Client: A phenylalanine on the target sits cradled by my nanobody's framework and loops. The target is an ImmA/IrrE family metallo-endopeptidase from Lactobacillus: MYDDIIAYELNFALDHGIGCLMDKNLPSDAPSVGYAGKFPMVHINTNWHEKDELPFIIAHEIGHVLLENGIYYHLAFLGKQRGEATANAFAIQLLLRYCQDNDLYFDTYYNFAECFKIPKNQYYLFESIA

The starting nanobody is: EVQLQASGGGFVQPGGSLRLSCAASGATDNFYLMGWFRQAPGKEREFVSAITSGSIVLHYYADSVKGRFTISRDNSKNTVYLQMNSLRAEDTATYYCAWRRFLTSRPGDIYWGQGTQVTVSS

Folding the sequences together gives this model.
Amino acid sequence: MYDDIIAYELNFALDHGIGCLMDKNLPSDAPSVGYAGKFPMVHINTNWHEKDELPFIIAHEIGHVLLENGIYYHLAFLGKQRGEATANAFAIQLLLRYCQDNDLYFDTYYNFAECFKIPKNQYYLFESIA
Amino acid sequence: EVQLQASGGGFVQPGGSLRLSCAASGATDNFYLMGWFRQAPGKEREFVSAITSGSIVLHYYADSVKGRFTISRDNSKNTVYLQMNSLRAEDTATYYCAWRRFLTSRPGDIYWGQGTQVTVSS
């Protein structure tokens, strides 16, 4: 259930001092946004036109807030990588942890990636061939 | 508590190949990362590659090794390999295996192996 995934992600954000605003009044094409800084938060468009994208979008914005606040978390493990690629890598990792914690199994990474609307340009992360 | 045994280093000519392995013991976590860092004399330790545990596996590479190095896991889930192809002199370093719990902010949750020397010289 996407509501369970979203709750998991919001709990993760709160555990890291990131506030959450769920906004049902935004236009259906308005982006969700993470705000870093001293009072970090994510502003989530719950009126987004593609509901199946929200779990990835939320995880991605949490990743941006963590990175921009200098929390090099798992991302420091990846060295000097920054920006969109690093936020995407974080988002995928958080979603995989949710699936493992909740005994959600996929036969292939294609099924996982389609379920969570992972951008196809990130599929290389699932392949062992560099 | 987590113990790492790395092997497979050696001397090789430019353009050659080596395969590093790292076996982890004492770990009971279901979701973790293993990977490789390297350090050349007078330089900071730098990330090389990492792989996640679990049925759906993520692979990470530093830009300097993409297309030449391949990280993999064996079926037992506690051993990782780094296949290093098209080796260059700048790949010369001590290579360290690392293990860490997934999605933790605590630096003390990273475990390091002893290191294995890789030397690429003509």

Consultant: That is target Phe77, numbering each chain sequentially, without an antibody scheme. All structures and outcomes here are computed, not measured.

Client: Binder His59 hydrogen-bonds to the backbone of target Leu125 and Glu127, and binder Arg100 to that of target Tyr73. Gain, loss or no change from H59E with R100H?

Consultant: A large predicted loss, with no reliable pose. Either edit could disrupt those bonds, and glutamate may repel target Glu127.

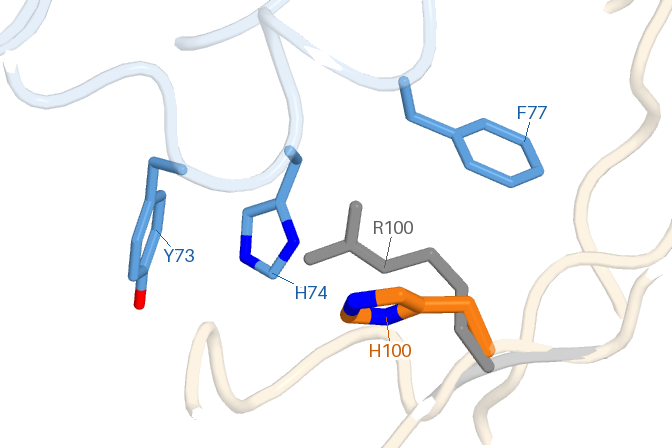
R100H overlaid on the earlier pose, with the old side chain gray, the new orange, and target Tyr73, His74 and Phe77 blue. These views use one predicted model apiece and draw its polar contacts as dashes; only those that persist from model to model count as bonds in the text.

Client: Binder Gly35 grazes target Phe77, and binder Thr104 grazes target Tyr73 and His74. Would G35W with T104L be an upgrade?

Consultant: No, a steep predicted downgrade. No convincing complex emerges, perhaps because tryptophan takes the space Phe77 needs.

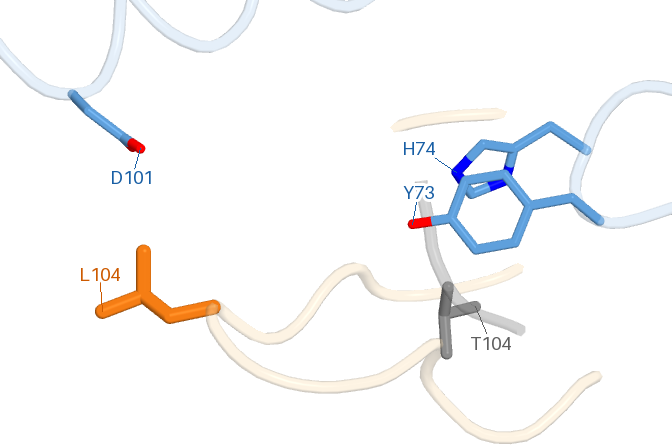
T104L overlaid on the earlier pose near target Tyr73 and His74.

Client: Binder Phe31 rests on target Arg97 and Gln100, and binder Leu33 on target Phe77. How would you describe the impact of F31L with L33P?

Consultant: Strongly negative, the predictions suggest. The pose becomes uncertain; proline may distort the backbone, while leucine offers less surface than phenylalanine.

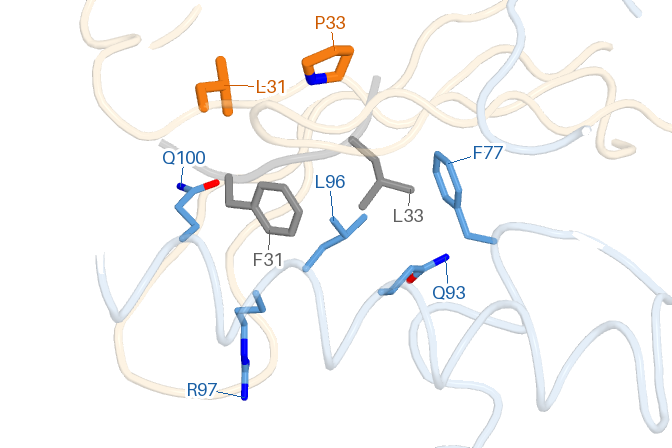
F31L and L33P overlaid on the earlier pose near target Phe77, Arg97 and Gln100.

Client: Does L33M with S55R improve affinity? That leucine meets target Phe77, while the serine has no lasting contact.

Consultant: Yes, predicted affinity improves, and this mutant becomes the working design. The methionine reaches target His74 as well as Phe77, plausibly through its flexibility, and the arginine meets target Tyr105. Either could help.

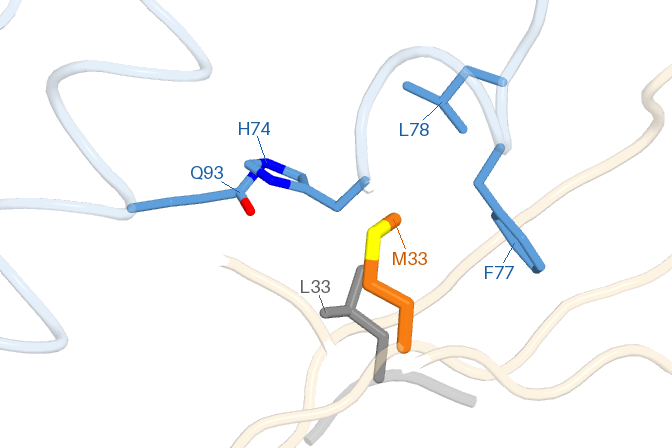
L33M beside target His74, Phe77 and Leu78.

Client: Binder Ile56 and Leu58 share a hydrophobic patch around target Leu96 and Phe126. Gain, loss or no change from I56V with L58F?

Consultant: A heavy predicted loss, without a dependable pose. Both stay hydrophobic, so shape probably matters: valine may leave a gap, or phenylalanine may crowd the patch.

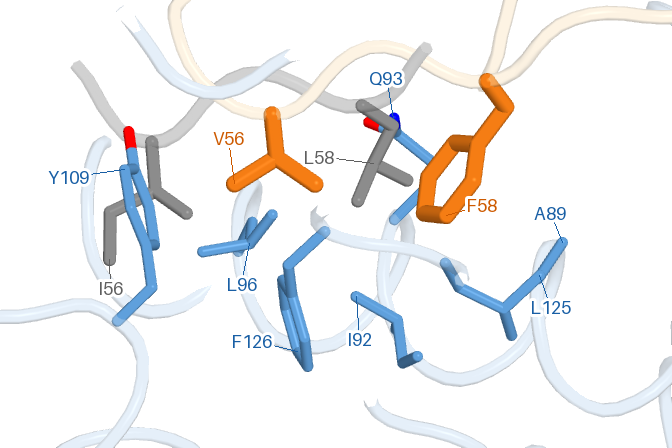
I56V and L58F among target Ile92, Leu96, Leu125 and Phe126.

Client: Suppose someone swaps in G35K and F102I, where glycine skims target Phe77 and phenylalanine skims target Gln93 and Arg97. An upgrade?

Consultant: No, a major downgrade is expected. The binder cannot be placed confidently. Lysine, like tryptophan, may be too large for position 35.

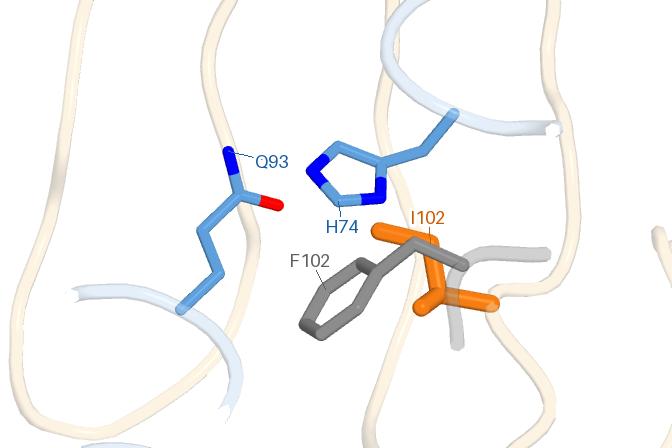
F102I overlaid on the earlier pose near target His74 and Gln93.

Client: Binder Arg100 bonds to target Tyr73's backbone and leans on target Phe77; binder Thr104 brushes Tyr73. What is the impact of R100I with T104M?

Consultant: Positive, by prediction, so both join the working design. The methionine lies against Tyr73, and binder Phe102 gains target Phe12 and a backbone hydrogen bond to target His74. The isoleucine has no steady partner, so any benefit from it may be indirect.

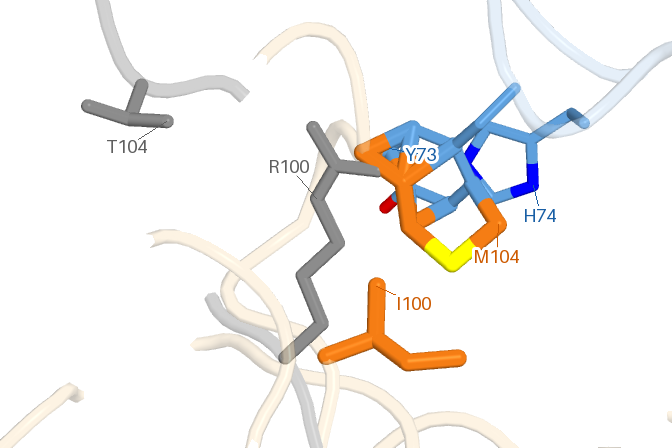
R100I and T104M near target Tyr73 and His74, with the old binder overlaid on the new pose.

Client: Binder Gly54 just reaches target Gln100, and binder Ile100 holds nothing steadily. Does G54L with I100K improve affinity?

Consultant: No, predicted affinity drops sharply. Leucine meets target Leu96 and lysine meets target His74 and Phe77, but the pose shifts and binder Phe31 loses target Gln93 and Leu96. The new contacts may displace better ones.

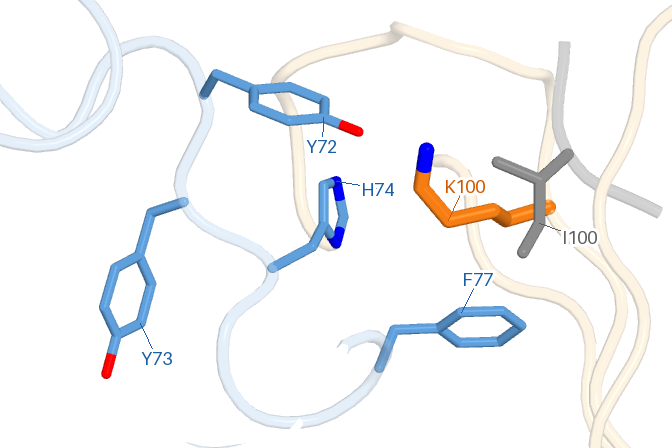
I100K beside target Tyr73, His74 and Phe77.

Client: Binder Leu103 touches target Phe12, His16 and Tyr72; binder Ser105 grazes target Ile71. Gain, loss or no change from L103N with S105T?

Consultant: A predicted loss. Threonine picks up His16, but asparagine keeps no stable contact, probably being too polar for this aromatic surface.

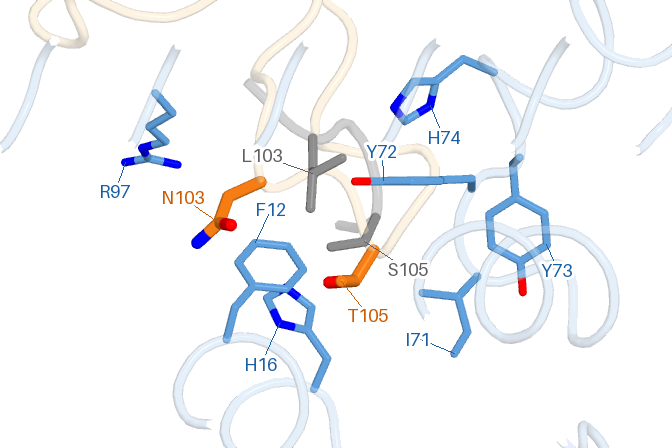
L103N and S105T near target Phe12, His16 and Tyr72.

Client: Take that same leucine, plus binder Met104, which lies on target Tyr73. Would L103F with M104S be an upgrade?

Consultant: Yes, a predicted upgrade, and both carry forward. The phenylalanine spans target Phe12, Tyr72, Phe90, Gln93, Leu94 and Arg97, and the serine touches Tyr72. Binder Asp63 also gains a salt bridge to target Lys80. The ring plausibly fills this pocket better, though its contribution is not isolated.

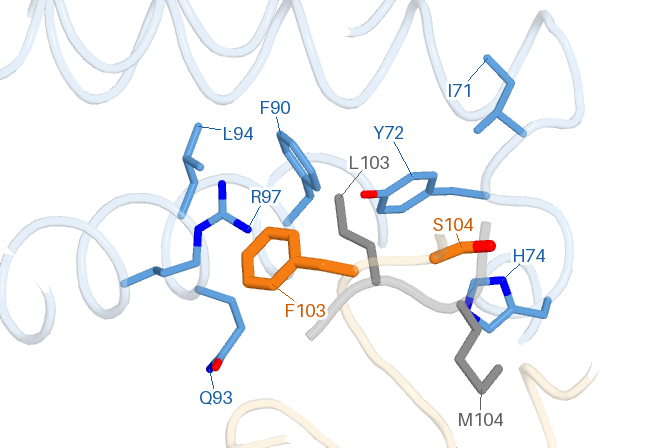
L103F and M104S among target Tyr72, Phe90, Leu94 and Arg97.

Client: Binder Thr52 lightly touches target Gln93, as binder Val57 does target Leu125 and Phe126. How would you describe T52Q with V57L?

Consultant: Very negative in the predictions. Glutamine hydrogen-bonds to Gln93 and the leucine's backbone to target Glu127, but binder His59 loses a bond to Leu125 and binder Met33 leaves target Phe77. That looks like a poor trade.

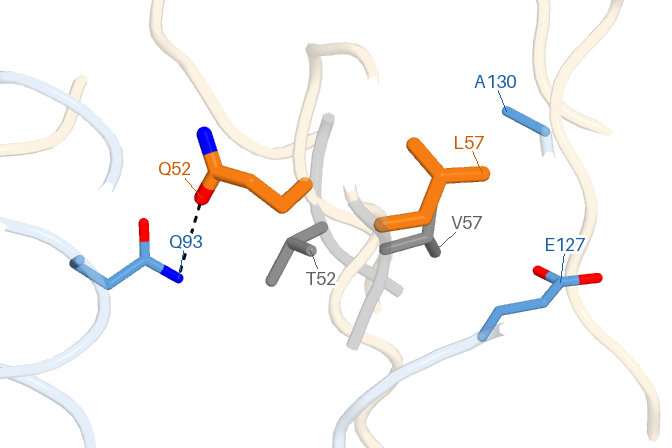
T52Q and V57L near target Gln93, Glu127 and Ala130.

Client: Binder Met33 covers target Phe77 and Leu78; binder Arg55 now only brushes target Tyr105. Tell me whether M33Y with R55Y improves affinity.

Consultant: No, modelled affinity drops. Binder Tyr33 meets target His74 and Leu78 but loses Phe77, while binder Tyr55 finds target Leu96 and Ile129. The pose shifts, possibly to accommodate the rigid rings.

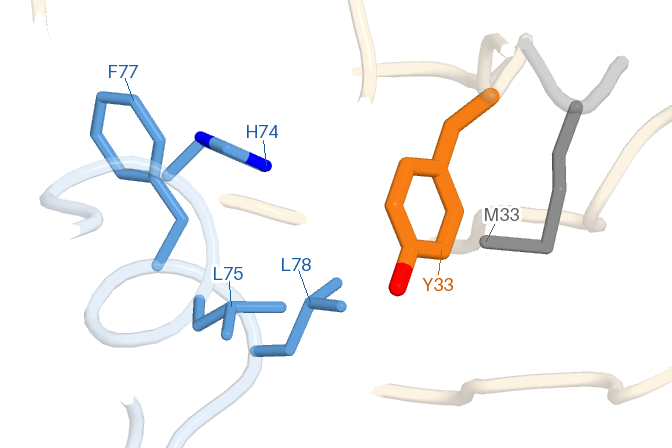
M33Y beside target His74, Phe77 and Leu78.

Client: Binder Asp109 and Ile110 both sit against target His74. Gain, loss or no change from D109L with I110L?

Consultant: A large computed loss. Binder Leu109 scarcely reaches His74, and binder Leu110 has no steady contact. The original pair may suit the histidine or support the loop's shape.

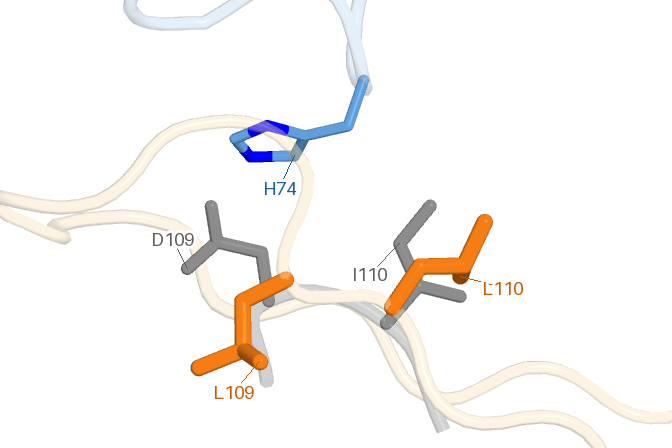
D109L and I110L beside target His74.

Client: Binder His59 bonds to target Leu125 and Glu127; binder Phe102 now contacts target Leu75, Ala89, Phe90 and Gln93. Would H59G with F102A be an upgrade?

Consultant: No, a predicted downgrade. Glycine keeps only the backbone-to-backbone bond with Leu125, alanine merely grazes target His74, and the pose moves. Removing these side chains probably costs both hydrogen bonding and packing.

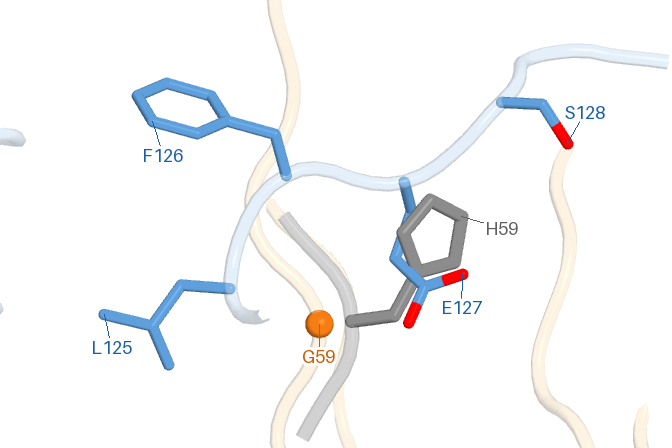
H59G beside target Leu125, Glu127 and Ser128.

Client: Binder Ile100 now touches target Phe77, and binder Phe103 occupies the pocket around target Phe90. What is the impact of I100L with F103L?

Consultant: Markedly negative, as modelled. Binder Leu100 contacts target His74 and Phe77, but binder Leu103 misses target Tyr72 and Gln93, and the salt bridge disappears. That fits a pocket preferring the larger ring, though both edits may contribute.

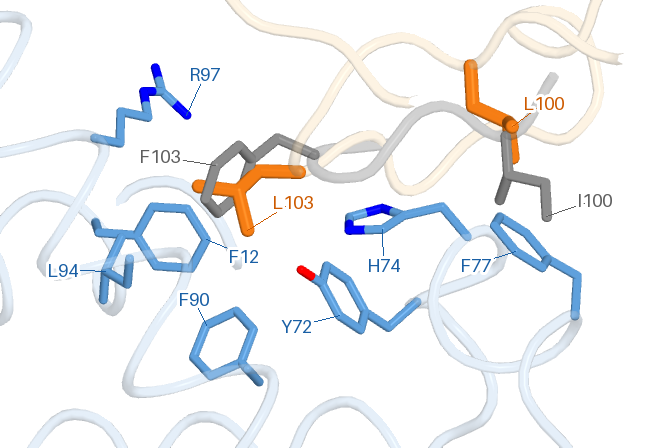
I100L and F103L among target Tyr72, His74, Phe77 and Phe90.

Client: Binder Asn30 skims target Gln100, and binder Phe102 lies against target Leu75 and Phe90. Does N30W with F102L improve affinity?

Consultant: No, expected affinity falls steeply. The binder docks differently, with leucine on target Leu67 and tryptophan in the pocket binder Phe103 otherwise fills. The aromatics may compete for it.

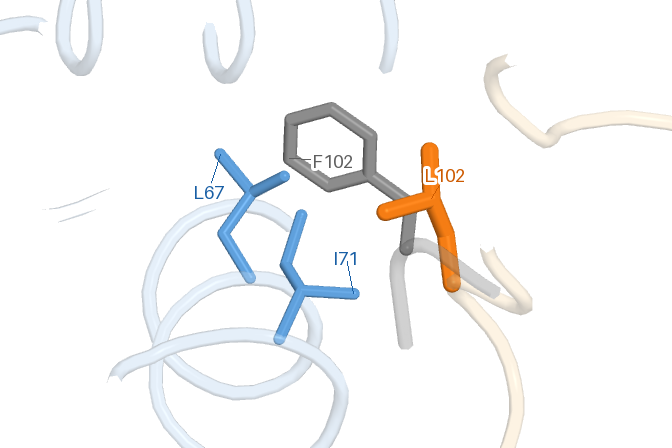
F102L near target Leu67 and Ile71, with the old binder overlaid on the new pose.

Client: Binder Ser104 touches target Tyr72, and binder Asp109 target His74. Gain, loss or no change from S104R with D109N?

Consultant: A severe predicted loss. With no trustworthy pose, contacts cannot explain it; added bulk or a more positive loop might.

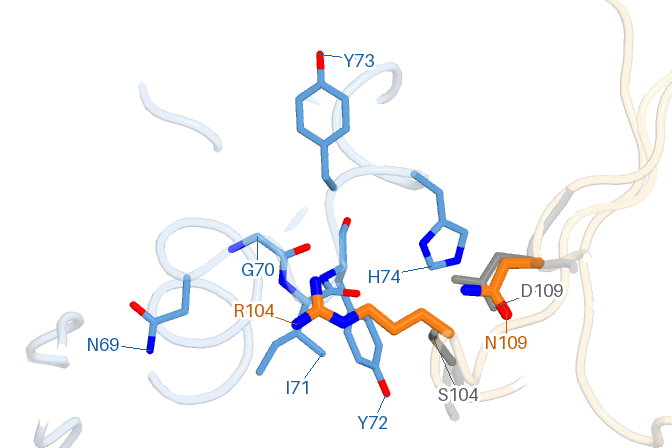
S104R and D109N overlaid on the earlier pose near target Tyr72, Tyr73 and His74.

Client: Which design comes out best?

Consultant: The one carrying L33M, S55R, R100I, L103F and T104S, predicted to bind far better than the start, with a confident interface: EVQLQASGGGFVQPGGSLRLSCAASGATDNFYMMGWFRQAPGKEREFVSAITSGRIVLHYYADSVKGRFTISRDNSKNTVYLQMNSLRAEDTATYYCAWIRFFSSRPGDIYWGQGTQVTVSS

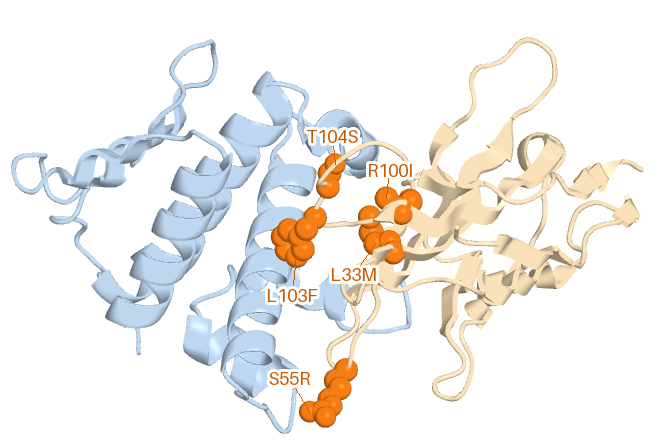
The final complex, with the target pale blue, the binder pale orange and side chains differing from the start as orange spheres.

Client: So what does this target want?

Consultant: The predictions favor closely fitted hydrophobic packing, though paired edits leave individual roles inferred. Target Phe77 is enclosed by binder Met33, Phe37, Phe47 and Ile100, with glycine at 35 apparently leaving room. The region around target Phe90 suits phenylalanines at binder 102 and 103, and the patch around target Phe126 suits aliphatic binder Ile56 and Leu58.

Among polar contacts, they favor binder His59 bonding to the target backbone, binder Asp63 pairing with target Lys80, and binder Asp109, alongside Ile110, against target His74. They disfavor bulk at binder 35, proline or tyrosine at 33, smaller replacements for the rings at 102 and 103, and new contacts gained at the expense of established ones.